Interface edits in a nanobody designed against Sulfuricurvum thioredoxin

The target was a thioredoxin from Sulfuricurvum, with this sequence: MKKIIFTLLVLTFSLFGADIKWEKDIVSAVDRAAKEKKPLMVLVTKNGCRWCEVLKEKTLKTPKVVSIVNHDFVAYEGVVDEGTVPPSLMTQGTPATWFIKGKSPMFEPIMGAVESEDFLKALDIVKQEYKKSATQK

The binder was a nanobody (VHH), which started as: QVQLQESGGGLVQAGGSLRLSCAASGITFGPFVMAWYRQTPGKQRERIAIIYGDGDTDYVDSVKGRFTISRDDAKNTMYLQMNSLIPEDTAVYYCNLERLKRGRLREFWGRGTQVTVSS

Predicted structure:
């Protein structure tokens, strides 16, 4: 019986990268983004928000999205009901996605459950903008 | 206004090569993503290649290994090198550019350039 071989093959097909690494709090997220010289992605959600669930369970579960966010960004989720949204990033609706350099938004927030194809384009545009600003001394 | 102009299309024999160019003008601010699409009569326009700001690329399987997308940001120009052309590559080829504006992706399109591959 070759159960060990099948078990090893399953273990070598990693399921890593299924989840975005969310920072615990906004202070640590800002500090890590500054140290690593990465843009900060702030997702604003609320409890009972259907489109927040669509974004988080479809777009933000896409392997390429997860890989890029975990590698090239620092990610934080603020939940309106939990009082964890930075006041300056509060939006009229949810979900909203902000991209931050230092303490300043780089763009207006992206509103709604954007599909993964468009989300990947947005991530790339943010990386390009971040890189241009980072070349100044 | 952003304007896109394709060039380099034409008639080519099967097995031949073409290089398409897309010059972008009217872009004074912000970064963008660029792509090539193609369309045959009666079918939906399909994206065949995309290039990101870091130089990462994706292709549809039907052109992978034969077509190469590239960009020159200093010239605001994108290219499509098309090798080993086959009659099925006959289409109008469109340049596409996307940028973020007011929290939304905004698309711009060229007028297209005809590529015809004869057997």
């Amino acid at each position: 019986m070759k159960k060990i071989i099948f078990t090893l093959l399953v273990l070598t097909f990693s399921l890593f990268g299924a989840d975005i690494k969310w920072e615990k709090d906004i202070v640590s997220a800002v500090d890590r983004a500054a140290k690593e010289k990465k843009p900060l992605m702030v997702l604003v959600t609320k409890n009972g928000c259907r489109w927040c669930e669509v974004l988080k369970e479809k777009t933000l579960k896409t392997p390429k999205v997860v890989s890029i966010v975990n590698h090239d960004f620092v990610a934080y989720e603020g939940v309106v009901d939990e009082g964890t949204v930075p006041p300056s990033l509060m939006t009229q609706g949810t979900p909203a996605t902000w991209f931050i350099k230092g303490k300043s938004p780089m763009f207006e927030p992206i509103m709604g459950a954007v599909e993964s194809e468009d989300f990947l384009k947005a991530l790339d545009i943010v990386k390009q903008e971040y890189k241009k600003s980072a070349t100044q001394k | 206004q952003v304007q896109l102009q394709e060039s380099g299309g034409g008639l080519v024999q099967a097995g031949g090569s073409l290089r398409l160019s897309c010059a972008a003008s009217g872009i004074t601010f912000g970064p963008f993503v660029m792509a090539w699409y193609r369309q045959t009569p009666g079918k939906q326009r399909e994206r065949i290649a995309i290039i990101y700001g870091d130089g990462d690329t994706d292709y549809v399987d039907s052109v992978k290994g034969r077509f190469t997308i590239s960009r020159d940001d200093a010239k605001n120009t994108m290219y499509l090198q098309m090798n080993s052309l086959i009659p099925e590559d006959t289409a109008v080829y469109y340049c596409n550019l996307e940028r973020l504006k007011r929290g939304r992706l905004r698309e711009f399109w060229g007028r297209g350039t005809q590529v015809t591959v004869s057997s």

The site comprised a highly charged helical stretch of the target from E117 to K132, the loop from F107 to M111, and K64 on another helix. Residues are numbered sequentially along each chain, not by an antibody scheme. All structures and outcomes below were predicted by computation, and none was measured in the laboratory.

Step 1 combined Y52D and G53Q in the binder's CDR2 loop. Y52 had rested against target K121 and D124, and G53 had made a backbone hydrogen bond to D124. The variant scored far below the starting design and was discarded. It could not be placed reliably on the target, perhaps because an acid replaced an aromatic ring beside the acidic D124, although the two edits were not separated.

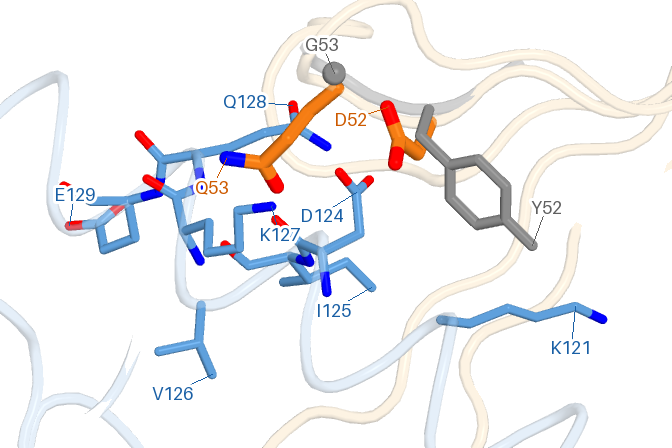
Y52D and G53Q are overlaid on the earlier pose near target K121 and D124, with old side chains gray, new ones orange and target residues blue. The close-ups each come from a single predicted structure, whose polar contacts are dashed; a bond that most other predictions lack is treated as absent in the text.

Step 2 made F29Q in CDR1 and I50L in CDR2. F29 had no consistent contact with the target, and I50 only grazed target K121. This pair scored above the starting design and was carried forward. Q29 gained a backbone hydrogen bond to target K132, L50 made no stable contact, and binder D54 lost a salt bridge to target K127. The new bond may have helped, but neither edit could be credited alone.

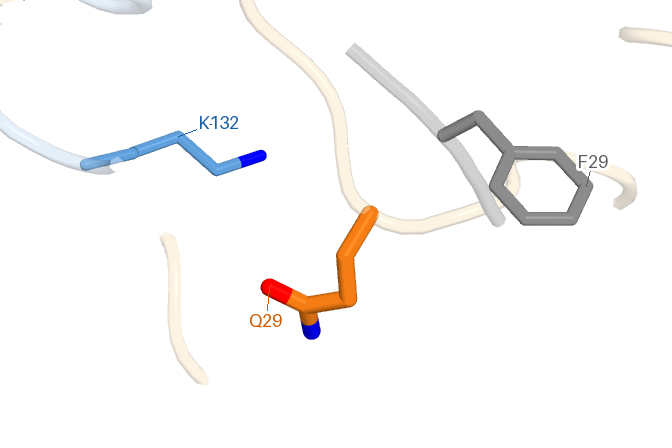
F29Q is shown with target K132.

Step 3 paired P31G in CDR1 with L100K in CDR3. P31 had lain against target I125 and Q128, and L100 against target F107, I110 and I125. The result scored far below the best design so far, with no dependable binding mode. Glycine may have loosened CDR1, or lysine may have been a poor match for the hydrophobic patch.

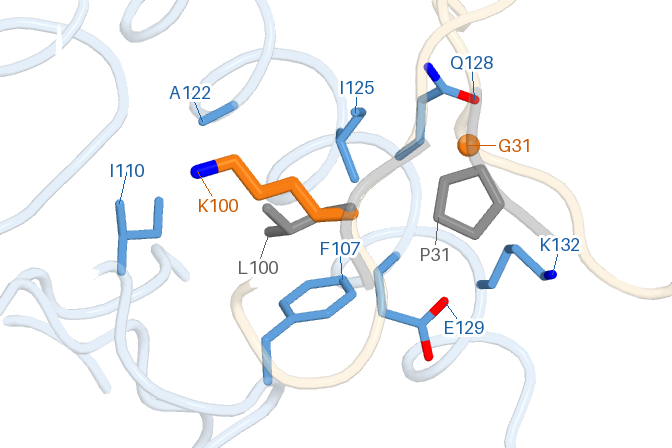
P31G and L100K are overlaid on the earlier pose near target F107, I110, I125 and Q128.

In step 4, Y52D was combined with D54T. Y52 had contacted target D124, and D54 had held its own negative charge close to that residue. The variant scored far below the best design so far, and its position on the target was uncertain. Both variants containing Y52D had now fared alike, which suggested, without isolating the edit, that aspartate was ill suited beside D124.

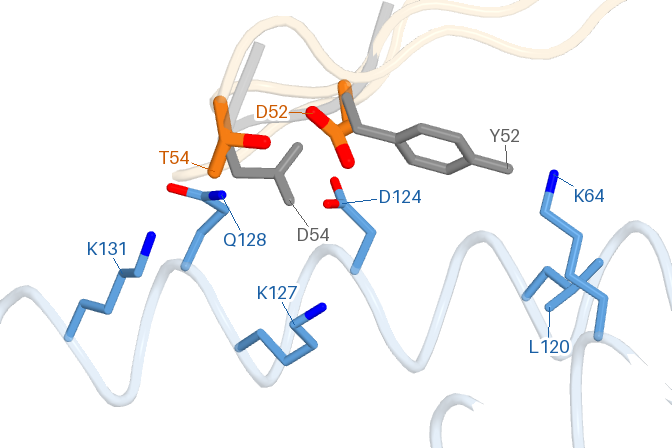
Y52D and D54T are shown with target L120, D124, K127 and K131.

Step 5 introduced L105P in CDR3, where leucine had leaned on target D118 and K121. This edit alone scored far below the best design so far. No well-defined complex emerged, possibly because proline lacked leucine's reach and also constrained the backbone.

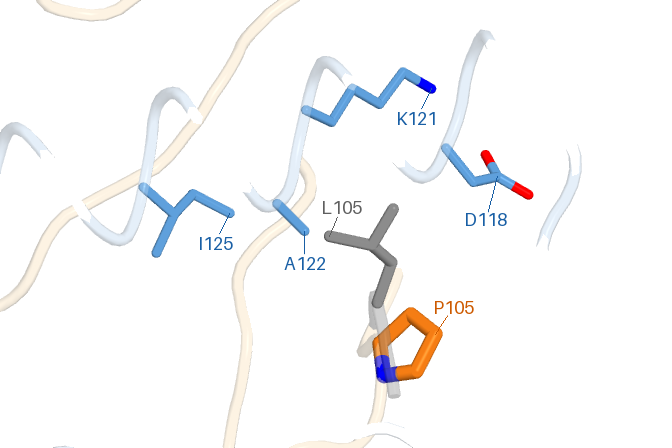
L105P is shown with target D118, K121, A122 and I125.

Step 6 made F32T in CDR1, at a residue with a backbone hydrogen bond to target Q128. Threonine scored far below the best design so far. The bond persisted, so the contacts did not explain the drop; the aromatic ring may have supported the shape of the loop.

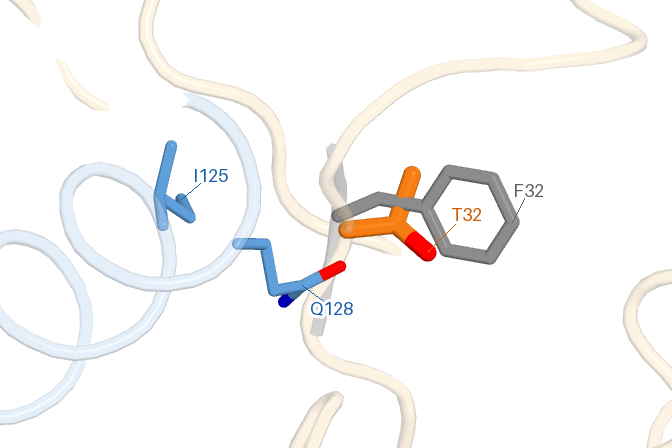
F32T appears beside target I125 and Q128.

In step 7, L105V replaced the leucine lying against target D118 and K121. The variant scored far below the best design so far and had no reliable placement. Since valine is also hydrophobic, leucine's length and shape probably mattered as well as its nonpolar character.

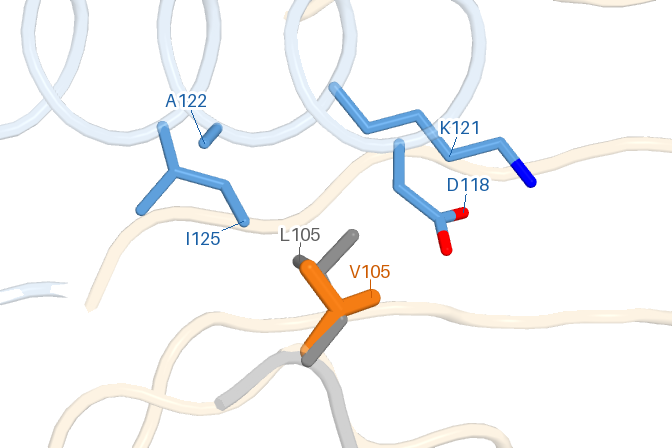
L105V is shown with target D118, K121, A122 and I125.

Step 8 made D54E in CDR2, lengthening the acid that sat near target D124. It scored above the best design so far and was kept alongside F29Q and I50L. E54 remained near the like charge of D124, but made a backbone hydrogen bond to it, lay against target K127 and formed a salt bridge with target K131. The extra methylene probably let the carboxylate reach that lysine.

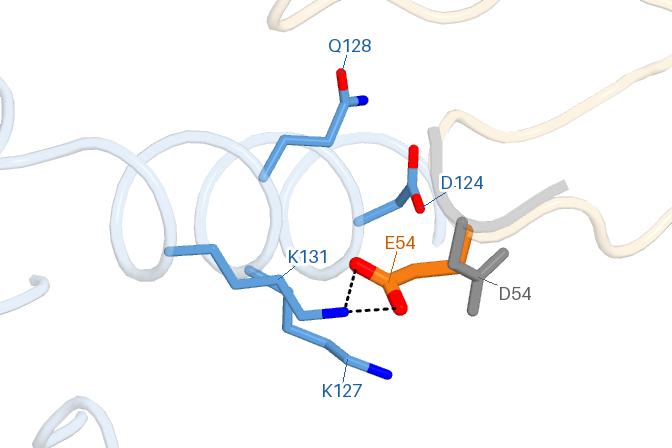
D54E appears with target D124, K127, Q128 and K131.

Step 9 introduced E98L in CDR3. E98 had pressed against target K121 and formed a salt bridge with it, while sitting near the like-charged target D118. The edit scored far below the best design so far, leaving the binding mode unresolved. The salt bridge apparently outweighed any repulsion from D118.

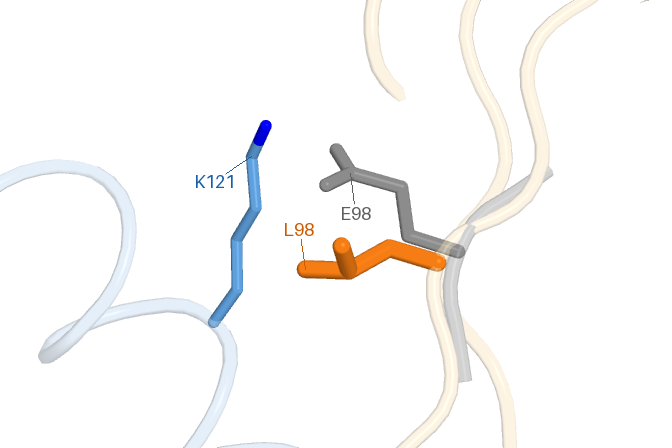
E98L is shown with target K121.

Step 10 combined D58E in CDR2 with L105A. D58 had only brushed target K64, whereas L105 had sat against target D118 and K121. Together the edits scored far below the best design so far and gave no convincing complex. Shortening L105 was the likelier cause, given the proline and valine results, though D58E was not tested alone.

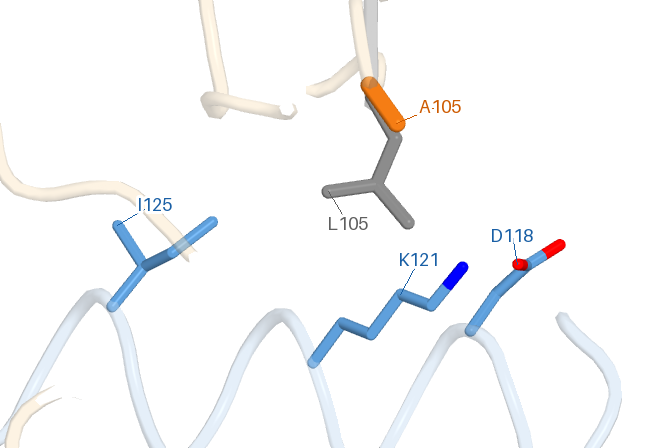
L105A appears with target D118, K121 and I125.

Step 11 made G30L and F32Y in CDR1. G30 had marginal contact with target K132, and F32 had its backbone hydrogen bond to target Q128. The variant scored about level with the best design so far and was not adopted. Both contacts persisted, binder Y52 gained contact with target L120, and binder Q29 recovered its bond to K132, which had lapsed in the step 8 design. These additions brought no clear benefit, but tyrosine appeared to be tolerated.

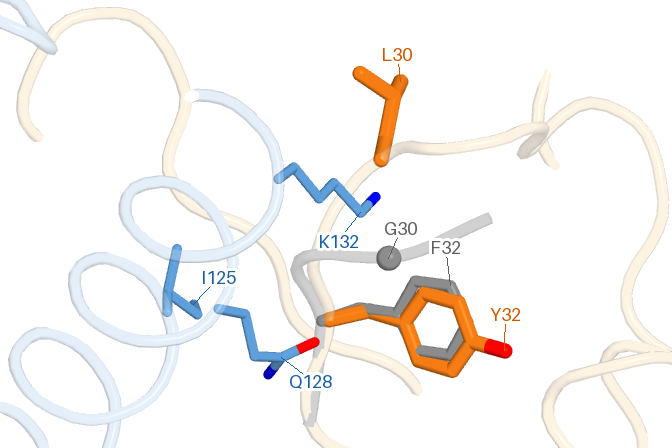
G30L and F32Y are shown with target I125, Q128 and K132.

In step 12, G103R placed a long, charged side chain in CDR3, where glycine had skimmed the target loop from E108 to M111. It scored far below the best design so far. Yet R103 lay against target E108 and M111, with a salt bridge to the former and a backbone-to-backbone hydrogen bond to the latter, and binder L100 gained contact with target A122. The contacts did not account for the result; the CDR3 turn may have depended on glycine's flexibility.

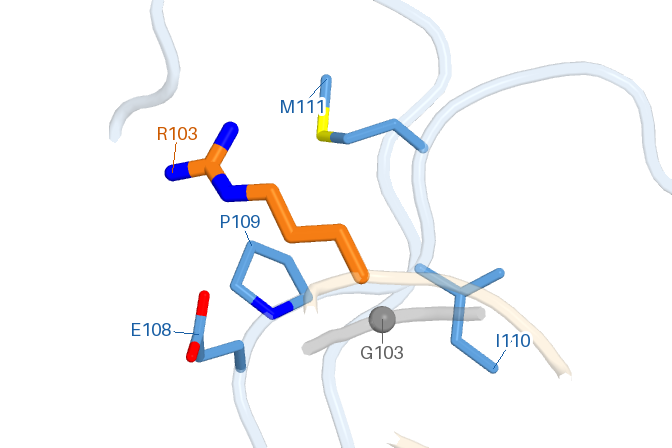
G103R is shown with target E108, P109, I110 and M111.

Step 13 made P31W, replacing the CDR1 proline that rested on target I125 and Q128. Tryptophan scored below the best design so far. It contacted target I125, Q128 and E129, with a hydrogen bond to D124 and a backbone hydrogen bond to E129, but binder F32 lost its bond to Q128. Exchanging the compact, rigid proline may have shifted the loop.

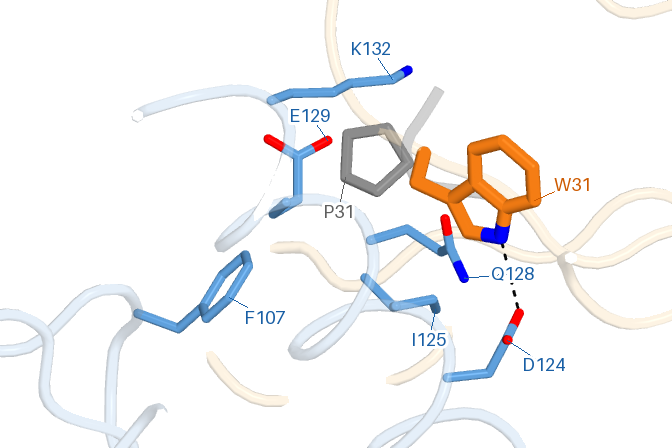
P31W appears with target D124, I125, Q128 and E129.

Step 14 paired G53N in CDR2 with R102L in CDR3. G53 had made a backbone hydrogen bond to target D124, and R102 had scarcely reached target E108. The pair scored far below the best design so far. N53 kept that bond, added another to D124 and lay against target D124 and Q128, while L102 stayed peripheral. However, binder F32 and E54 lost their backbone bonds to Q128 and D124, respectively. A side chain at position 53 may have displaced its neighbors, although R102L could also have contributed.

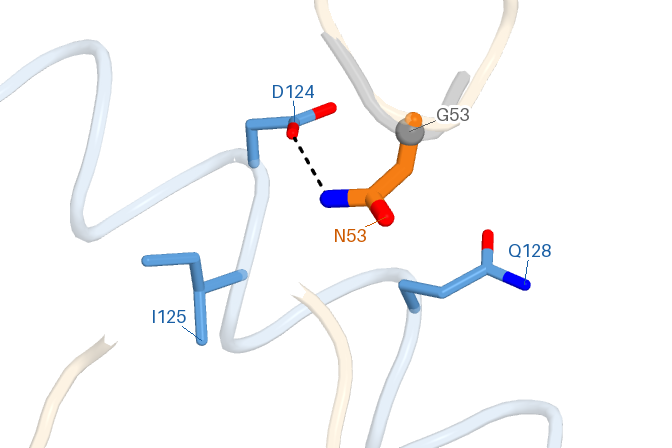
G53N is shown with target D124, I125 and Q128.

Step 15 combined F32N and G53Q, at residues with backbone hydrogen bonds to target Q128 and D124, respectively. The variant scored below the best design so far. Q53 kept its bond and contacted Q128, but N32 lost its bond and only grazed target D124 and I125. Binder E54 stopped packing against target K127, and its salt bridge moved there from target K131. Loss of the ring or crowding at position 53 could each have been responsible.

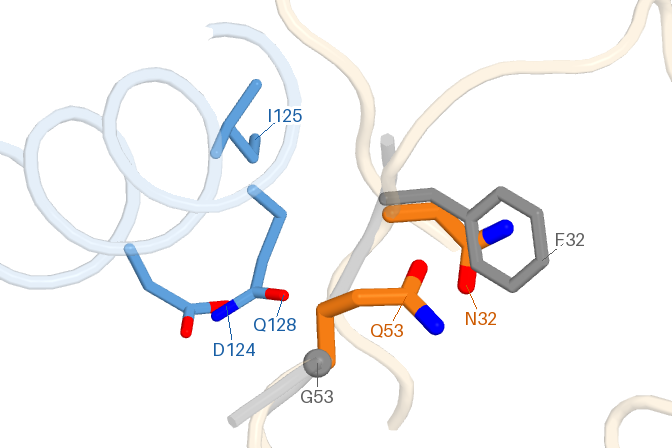
F32N and G53Q appear with target D124, I125 and Q128.

Step 16 made G30D and F32Y, where G30 had lightly touched target K132 and F32 had bonded to target Q128. This variant scored above the best design so far, and both edits were kept. Y32 retained the backbone hydrogen bond, D30 still only brushed K132, and binder Q29 regained its bond to K132. The variant differed from that of step 11 only at position 30, so aspartate was favored over leucine there, perhaps through longer-range attraction to the lysine. The contribution of F32Y was not isolated.

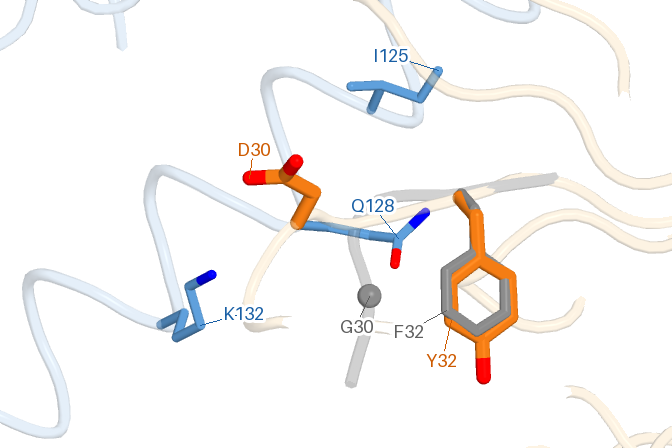
G30D and F32Y are shown with target I125, Q128 and K132.

The best design overall carried F29Q, G30D, F32Y, I50L and D54E. It scored far above the starting design and had a confidently predicted interface. Its sequence was: QVQLQESGGGLVQAGGSLRLSCAASGITQDPYVMAWYRQTPGKQRERIALIYGEGDTDYVDSVKGRFTISRDDAKNTMYLQMNSLIPEDTAVYYCNLERLKRGRLREFWGRGTQVTVSS

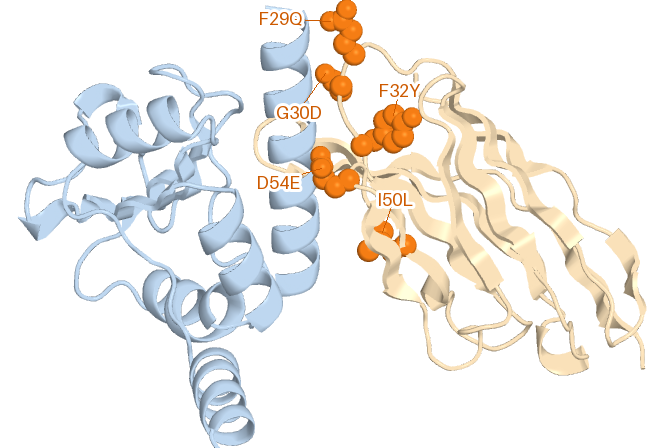
The whole final complex is shown with the target pale blue, the binder pale orange and side chains that differ from the start as orange spheres.

Overall, the predictions favored a binder that combined close packing with acids able to reach the target's lysines. Binder P31, V33 and L100 supplied nonpolar contact around target I125, with L100 also covering F107 and I110. Around target K121, the favored binder residues were an aromatic Y52, a full-length leucine at 105 and a salt-bridging E98, joined in the final complex by L50. Binder E54 paired with target K131, and framework R47 with target E117. Backbone hydrogen bonds tied binder Q29 to target K132, Y32 to Q128, and G53 and E54 to D124. The best-scoring loops had an acid at 30, proline at 31, an aromatic ring at 32 and glycine at 53 and 103.

The predictions disfavored shortening binder L105, replacing the charge of E98 with leucine, removing the ring at 32, and placing bulky residues at 31 or 103. On the weaker evidence of paired edits, they also disfavored aspartate at 52, lysine at 100 and amide side chains at 53. Extra contacts were not enough to improve a design, particularly when they came at the expense of existing backbone hydrogen bonds.